# Fitting a minibinder to a glyoxalase-like domain

A tryptophan on a short helix marks this site on the target, a glyoxalase-like domain-containing protein. Nearby are strands bearing hydrophobic side chains and loops rich in acidic ones. All structures and binding changes here come from computation, not observation.

Target sequence: MASRASNFCIDAHDPYAQTMWWAKVLEDFTVDETWEMKPEDDECGLVGPDDRFLLFLRVPEPKTVKNRMHLCLRPTDRSRDEEIERILALGATQVNDLRNGERGWMVLADPEGNEFCVLTPYRPGGDPDDGQDG

Starting 86-residue minibinder: STWAERRSEKFKEALKKLIKKMKKKLPGMDKAEKAYEKYKGLGLSEIMDKMIKKMEKIFAKLDSTDPVVQYYKKKFRRLTLFFDAR

Here is the predicted structure of the unmutated complex.
């Protein structure tokens, strides 16, 4: 018997803006309309698989050092490089380009400087959700 | 107001709205509304515990295969998890 990861929490200066930005990036985490999120809220978030949350919690401190944890994303409907361009157009910044032809990944940062990776797409048939949802 | 007080108020507002929506679609939600009114003065942990227990009893009397019932069970679960998540 063990623990289950319930939520993923990210400290933020602007939880609302971060929540709405990540909602544009992620297909598997969405806004739930049951409660109204407002720009002044201390806690905002997205609901994902198995009712797990990606939470953004207001803090006064800015980010000053590299995050020790980060998300790794796989595109579901386009190439790695096309997804990188899409996310950059949404306002991400490039941190470290670790691509090597068809292999490797790109490190981007969200609007508050949180690093995350964009990996290659799932291999055919490898997407756990594969268009099915609950 | 403190962060704890704001969280409690946000939960109570969202719960009241959810109950109002459920009353339009599901039987038995008068009991949920009465419980909310009885417990709305309690702290967040207490009202959440009491409302979870009450809603479990109400949902248990409904057809669990009804998509409307499934939808609102999911919404209530998400609401409680979000405000209990911090």
């Amino acid at each position: 018997m063990a623990s289950r990861a319930s939520n993923f929490c990210i400290d933020a200066h602007d939880p609302y803006a971060q929540t709405m930005w990540w909602a544009k990036v992620l297909e598997d985490f969405t806004v739930d309309e049951t409660w109204e999120m407002k720009p002044e809220d201390d806690e905002c978030g997205l609901v994902g698989p198995d009712d797990r949350f990606l939470l953004f919690l207001r803090v006064p401190e800015p980010k000053t050092v590299k995050n020790r944890m980060h998300l790794c994303l796989r595109p579901t409907d386009r190439s790695r490089d096309e997804e990188i361009e899409r996310i950059l157009a949404l306002g991400a910044t490039q941190v470290n380009d670790l691509r090597n032809g068809e292999r490797g990944w790109m490190v981007l940062a969200d609007p508050e400087g949180n690093e995350f990776c964009v990996l290659t797409p799932y291999r055919p048939g490898g997407d756990p959700d594969d268009g099915q949802d609950g | 107001s403190t962060w704890a007080e704001r969280r409690s108020e946000k939960f109570k507002e969202a719960l009241k709205k959810l109950i109002k929506k459920m009353k339009k679609k599901l039987p038995g939600m008068d009991k949920a509304e009465k419980a909310y009114e009885k417990y709305k003065g309690l702290g967040l942990s207490e009202i959440m515990d009491k409302m979870i227990k009450k809603m479990e009893k109400i949902f248990a009397k409904l057809d669990s295969t009804d998509p409307v019932v499934q939808y609102y069970k999911k919404k209530f679960r998400r609401l409680t998890l979000f405000f209990d998540a911090r």

Binder helix 1 pairs Arg6, Arg7 and Lys10 with the target's Asp42, Glu43 and Asp41, respectively. Binder helix 4 sets Phe82 against the target's Trp35 and neighboring strands. Each step makes one or more swaps in the template, meaning the best design so far.

## Helix 4 and the target's strands

R78G+A85E+R86P is predicted to diminish binding sharply. In the template, Arg78 forms salt bridges with target Asp32 and Asp51, Arg86 pairs with target Glu43, and Ala85 has no steady partner. The variant cannot be placed reliably, but losing two positive charges and adding a negative one plausibly suits this acidic site poorly.

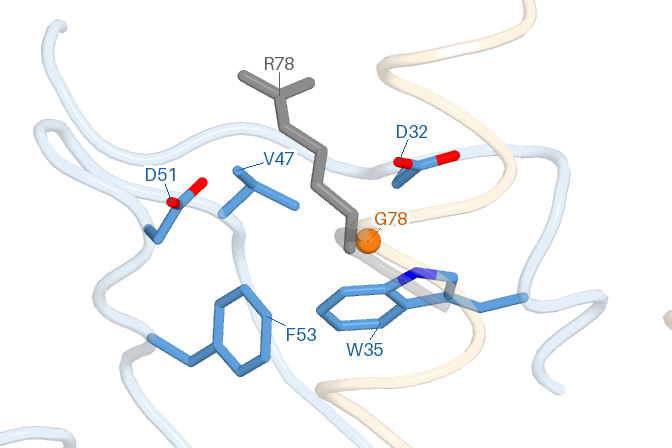
R78G is shown near target Asp32, Val47 and Asp51, with the old side chain gray, the new residue orange and the target's residues blue. These views use one predicted model apiece and draw its polar contacts as dashes; the discussion ignores those that don't recur across predictions.

L81P+F82Y+A85W gives a far poorer predicted binder. Binder Leu81 originally rests on target Phe53, and Phe82 on target Trp35, Cys44, Phe53 and Leu55. The new contacts are uncertain. Proline may disrupt the helix, or the larger rings may not fit.

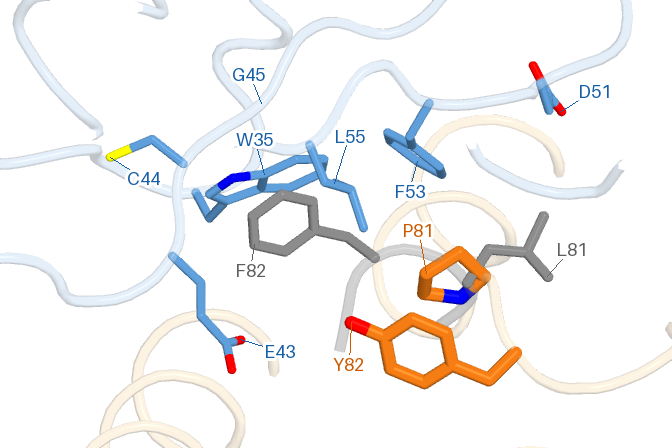
F82Y+L81P is overlaid on the earlier design's pose, near target Trp35, Cys44, Phe53 and Leu55.

With K75L+R78H+F82V, the design is predicted to bind much more weakly. The swaps remove both salt-bridge partners of target Asp32 and the ring that meets target Trp35. No dependable arrangement emerges and no single swap can be blamed. The starting design remains the template.

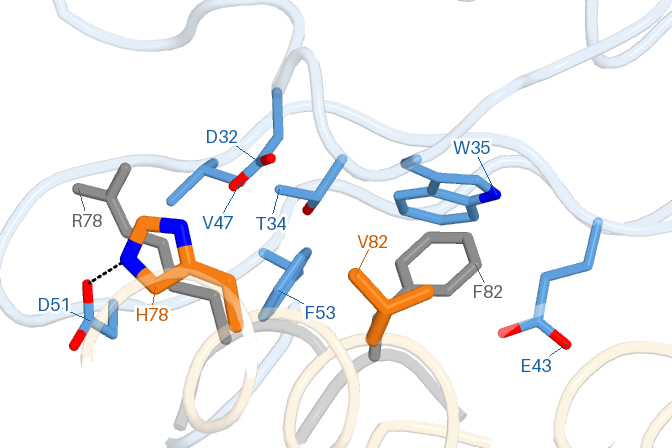
R78H+F82V appears with target Asp32, Trp35, Asp51 and Phe53.

## Around target Glu43 and Asp51

R7M is predicted to leave binding about the same. Arg7, on binder helix 1, forms a salt bridge with target Glu43, which methionine only grazes. That bridge seems dispensable here, although other contacts shift too. The swap is not kept.

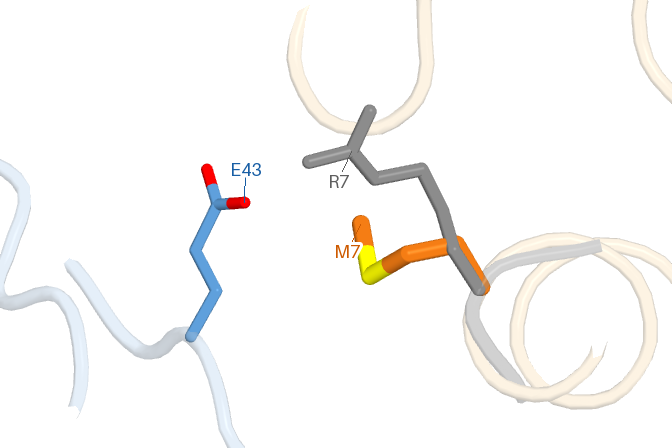
R7M is drawn beside target Glu43.

R86F is predicted to boost binding. The binder's terminal residue gives up its salt bridge with target Glu43 and instead lies against that residue and target Leu55 and Leu57. Covering the leucines with a nonpolar ring probably pays better than a charge pair that must compete with water. This variant becomes the template.

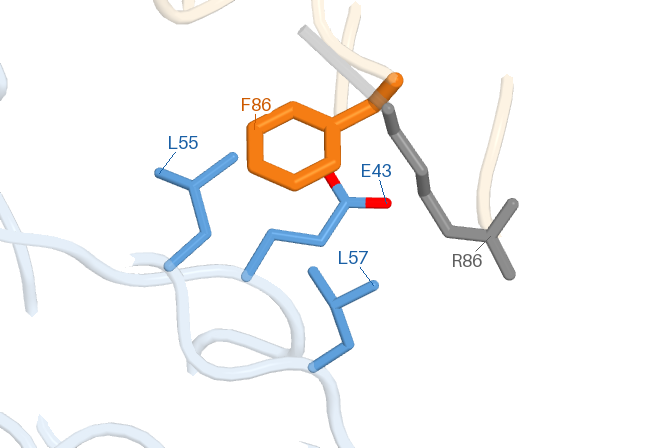
R86F is shown with target Glu43, Leu55 and Leu57.

The R6H+R78N+L81E variant is expected to be a far weaker binder. In the template, Arg6 pairs with target Asp42, Arg78 with target Asp51, and Leu81 touches target Phe53. The variant's placement is unresolved, but stripping positive charge while putting a carboxylate on a hydrophobic patch is a likely mismatch.

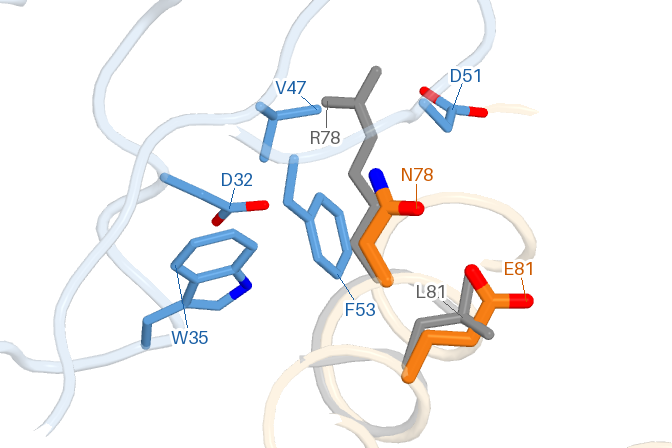
R78N+L81E appears near target Val47, Asp51 and Phe53.

W3R+A14V+R78H yields a better predicted binder. Binder Trp3 touches target Asp42 and Arg58; the new arginine hydrogen-bonds to the backbone of both and adds a salt bridge to target Glu43. Further along helix 1, Val14 reaches target Trp35, whereas alanine meets target Glu36. On helix 4, His78 trades the salt bridge with target Asp51 for a hydrogen bond and gains contact with target Phe53.

Any of these might contribute, and all three enter the template. R78H also belonged to an earlier, unfavorable trio, a reminder that a combined result is no verdict on each member.

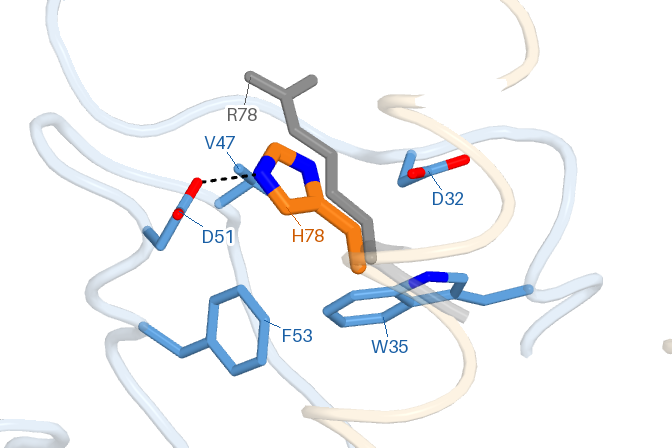
R78H is drawn among target Val47, Asp51 and Phe53.

After F86L, the design is predicted to bind about as tightly as before. Leucine at the binder's tip still touches target Glu43 but loses target Leu55 and Leu57. The contacts do not explain this tolerance, and it suggests that covering those leucines is not the whole reason for the R86F gain. Phe86 stays.

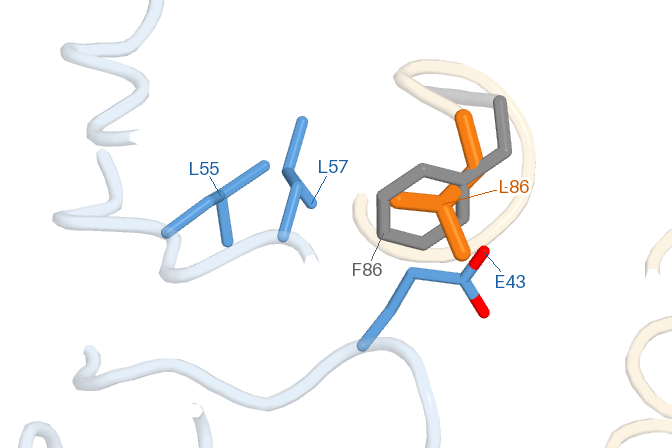
F86L is shown beside target Glu43, Leu55 and Leu57.

R77L makes neither a better nor a poorer predicted binder. The helix 4 arginine's salt bridge to target Asp51 dwindles to a faint touch from leucine. Binder Lys74 takes up the pairing, which may compensate, and the template is unchanged.

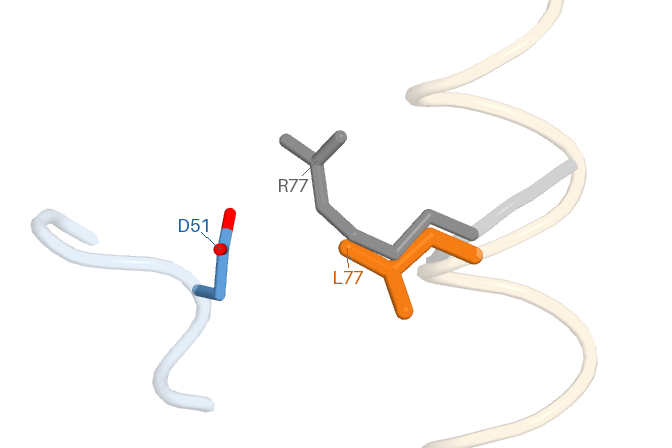
R77L appears next to target Asp51.

## Helix 1 and target Glu36

K21R is predicted to have little effect on binding. Binder Lys21 scarcely reaches target Thr34 and Glu36, while arginine leans on the first and forms a salt bridge with the second. At the rim of the interface, such contacts may only repay the cost of ordering a flexible side chain. Lys21 is retained.

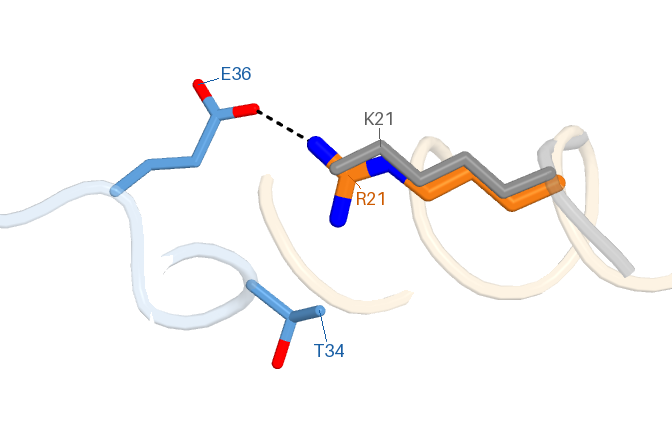
K21R is drawn with target Thr34 and Glu36.

With K17H, the design is predicted to bind more tightly. Lysine's salt bridge to target Glu36 becomes a hydrogen bond from histidine, which stays nestled against the glutamate, and binder Val14 now touches it too. The compact ring may allow a closer fit with less flexibility to lose. His17 joins the template.

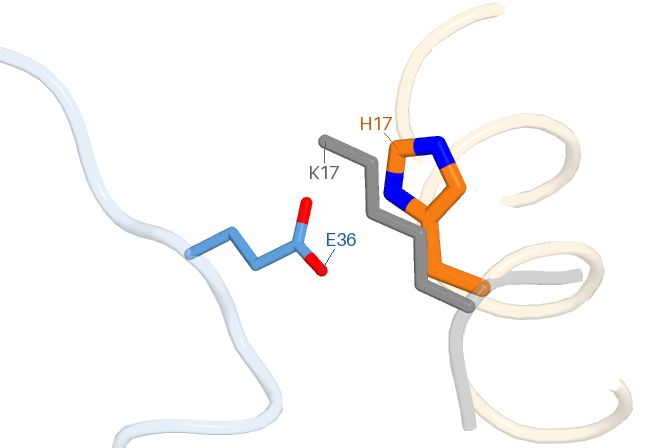
K17H is shown beside target Glu36.

## The hydrophobic patch and its borders

F82L is predicted to diminish binding. Leucine on binder helix 4 keeps contact with target Trp35 and Phe53 but loses target Glu43, Cys44 and Leu55. The smaller side chain apparently underfills the space that the flat ring occupies.

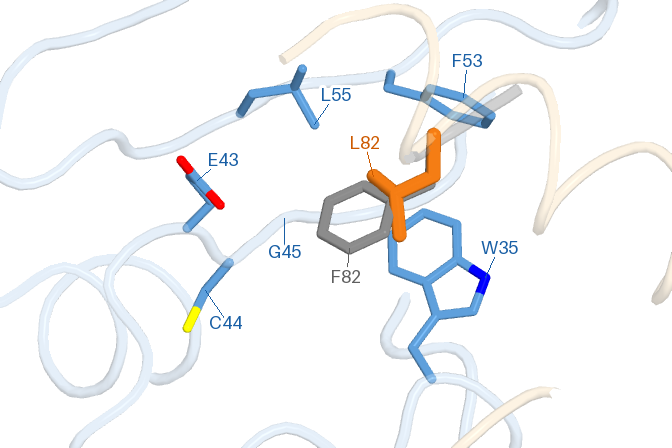
F82L appears among target Trp35, Glu43, Cys44, Phe53 and Leu55.

V14H+H17Y+F86W produces a much poorer predicted binder. Binder His14 and Trp86 meet the same partners as the residues they replace, but Tyr17 leaves target Glu36 for target Thr34. Binder Lys10 also loses its hydrogen bond to that glutamate's backbone. Disruption there could account for the drop, as could the added bulk.

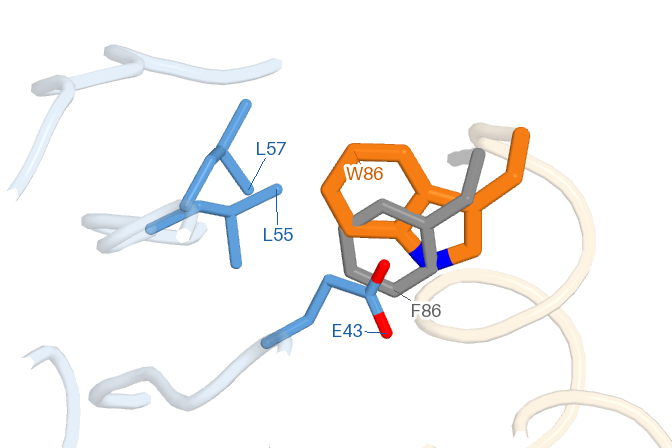
F86W is drawn with target Glu43, Leu55 and Leu57.

R3N+R7S+F86W is expected to make a far weaker binder. Both helix 1 arginines surrender their salt bridges to target Glu43, Arg3's backbone hydrogen bonds vanish, and the short replacements hardly reach the target. Binder Trp86 keeps phenylalanine's partners. The lost polar contacts are a plausible cause, but F86W recurs from the previous step and is not tested alone.

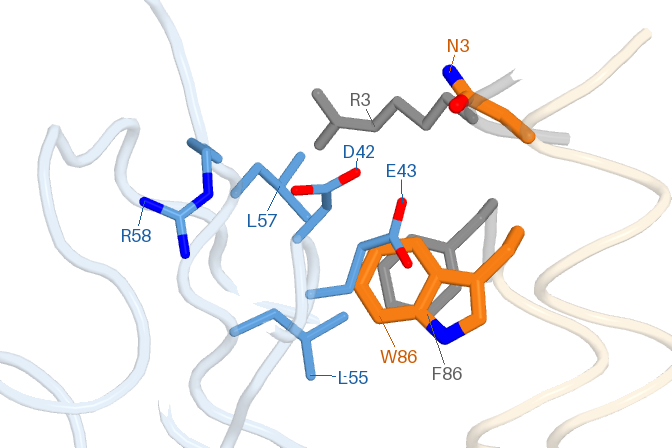
F86W+R3N is shown near target Asp42, Glu43, Leu55, Leu57 and Arg58.

The R77Y variant is predicted to bind about as well as the template. Tyrosine rests against target Asp51 in place of arginine's salt bridge, and binder Lys74 again supplies a charge partner, perhaps cushioning the change. Arg77 stays.

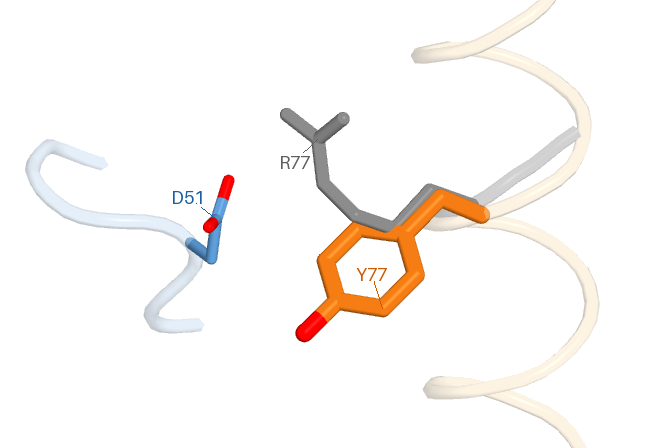
R77Y appears beside target Asp51.

F82W is predicted to diminish binding greatly. The larger ring keeps most of phenylalanine's partners, gaining target Gly45 and losing target Glu43. On binder helix 1, Arg3 loses its salt bridge to target Glu43 and its hydrogen bond to the backbone of target Asp42. An oversized ring may be nudging the binder out of position, and the template keeps Phe82.

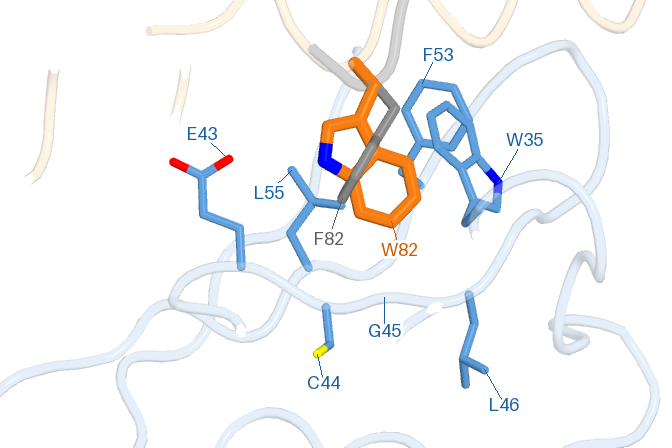
F82W is drawn among target Trp35, Cys44, Gly45, Phe53 and Leu55.

## The whole interface

The best design carries W3R+A14V+K17H+R78H+R86F and is predicted to bind far more tightly than the starting one, in a confidently modelled complex.

Final sequence: STRAERRSEKFKEVLKHLIKKMKKKLPGMDKAEKAYEKYKGLGLSEIMDKMIKKMEKIFAKLDSTDPVVQYYKKKFRHLTLFFDAF

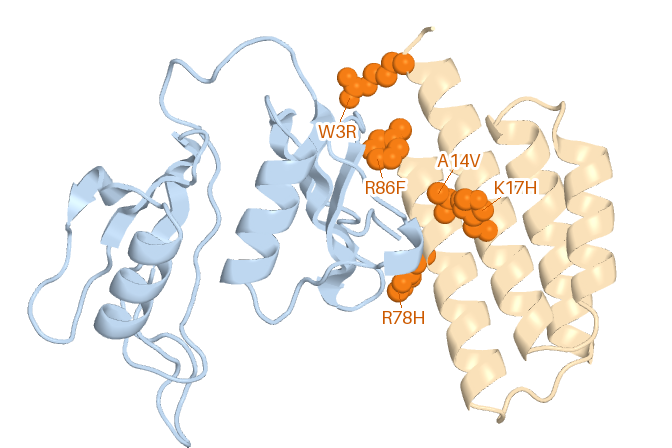
The final complex shows the target in pale blue and the binder in pale orange, with side chains that differ from the start as orange spheres.

The predictions favor a closely fitted hydrophobic center bordered by partners for the target's acids. Binder position 82 prefers phenylalanine to both smaller leucine and larger tryptophan, with Leu81 alongside on target Phe53. Position 86 favors a nonpolar side chain over arginine, with phenylalanine and leucine comparable.

Around that center, the favored binder presents Arg3, Arg6 and Lys10 to the target's acidic stretch from Asp41 to Glu43, and His17 to target Glu36. Its Val14 meets target Trp35 and its His78 meets target Asp51, though these two and Arg3 are supported only as a group. Binder positions 7, 21 and 77 tolerate the single swaps tried. The predictions argue against resizing Phe82, and more tentatively against removing several positive charges together, enlarging several contact residues at once, or putting proline or acidic residues on the binding face of helix 4.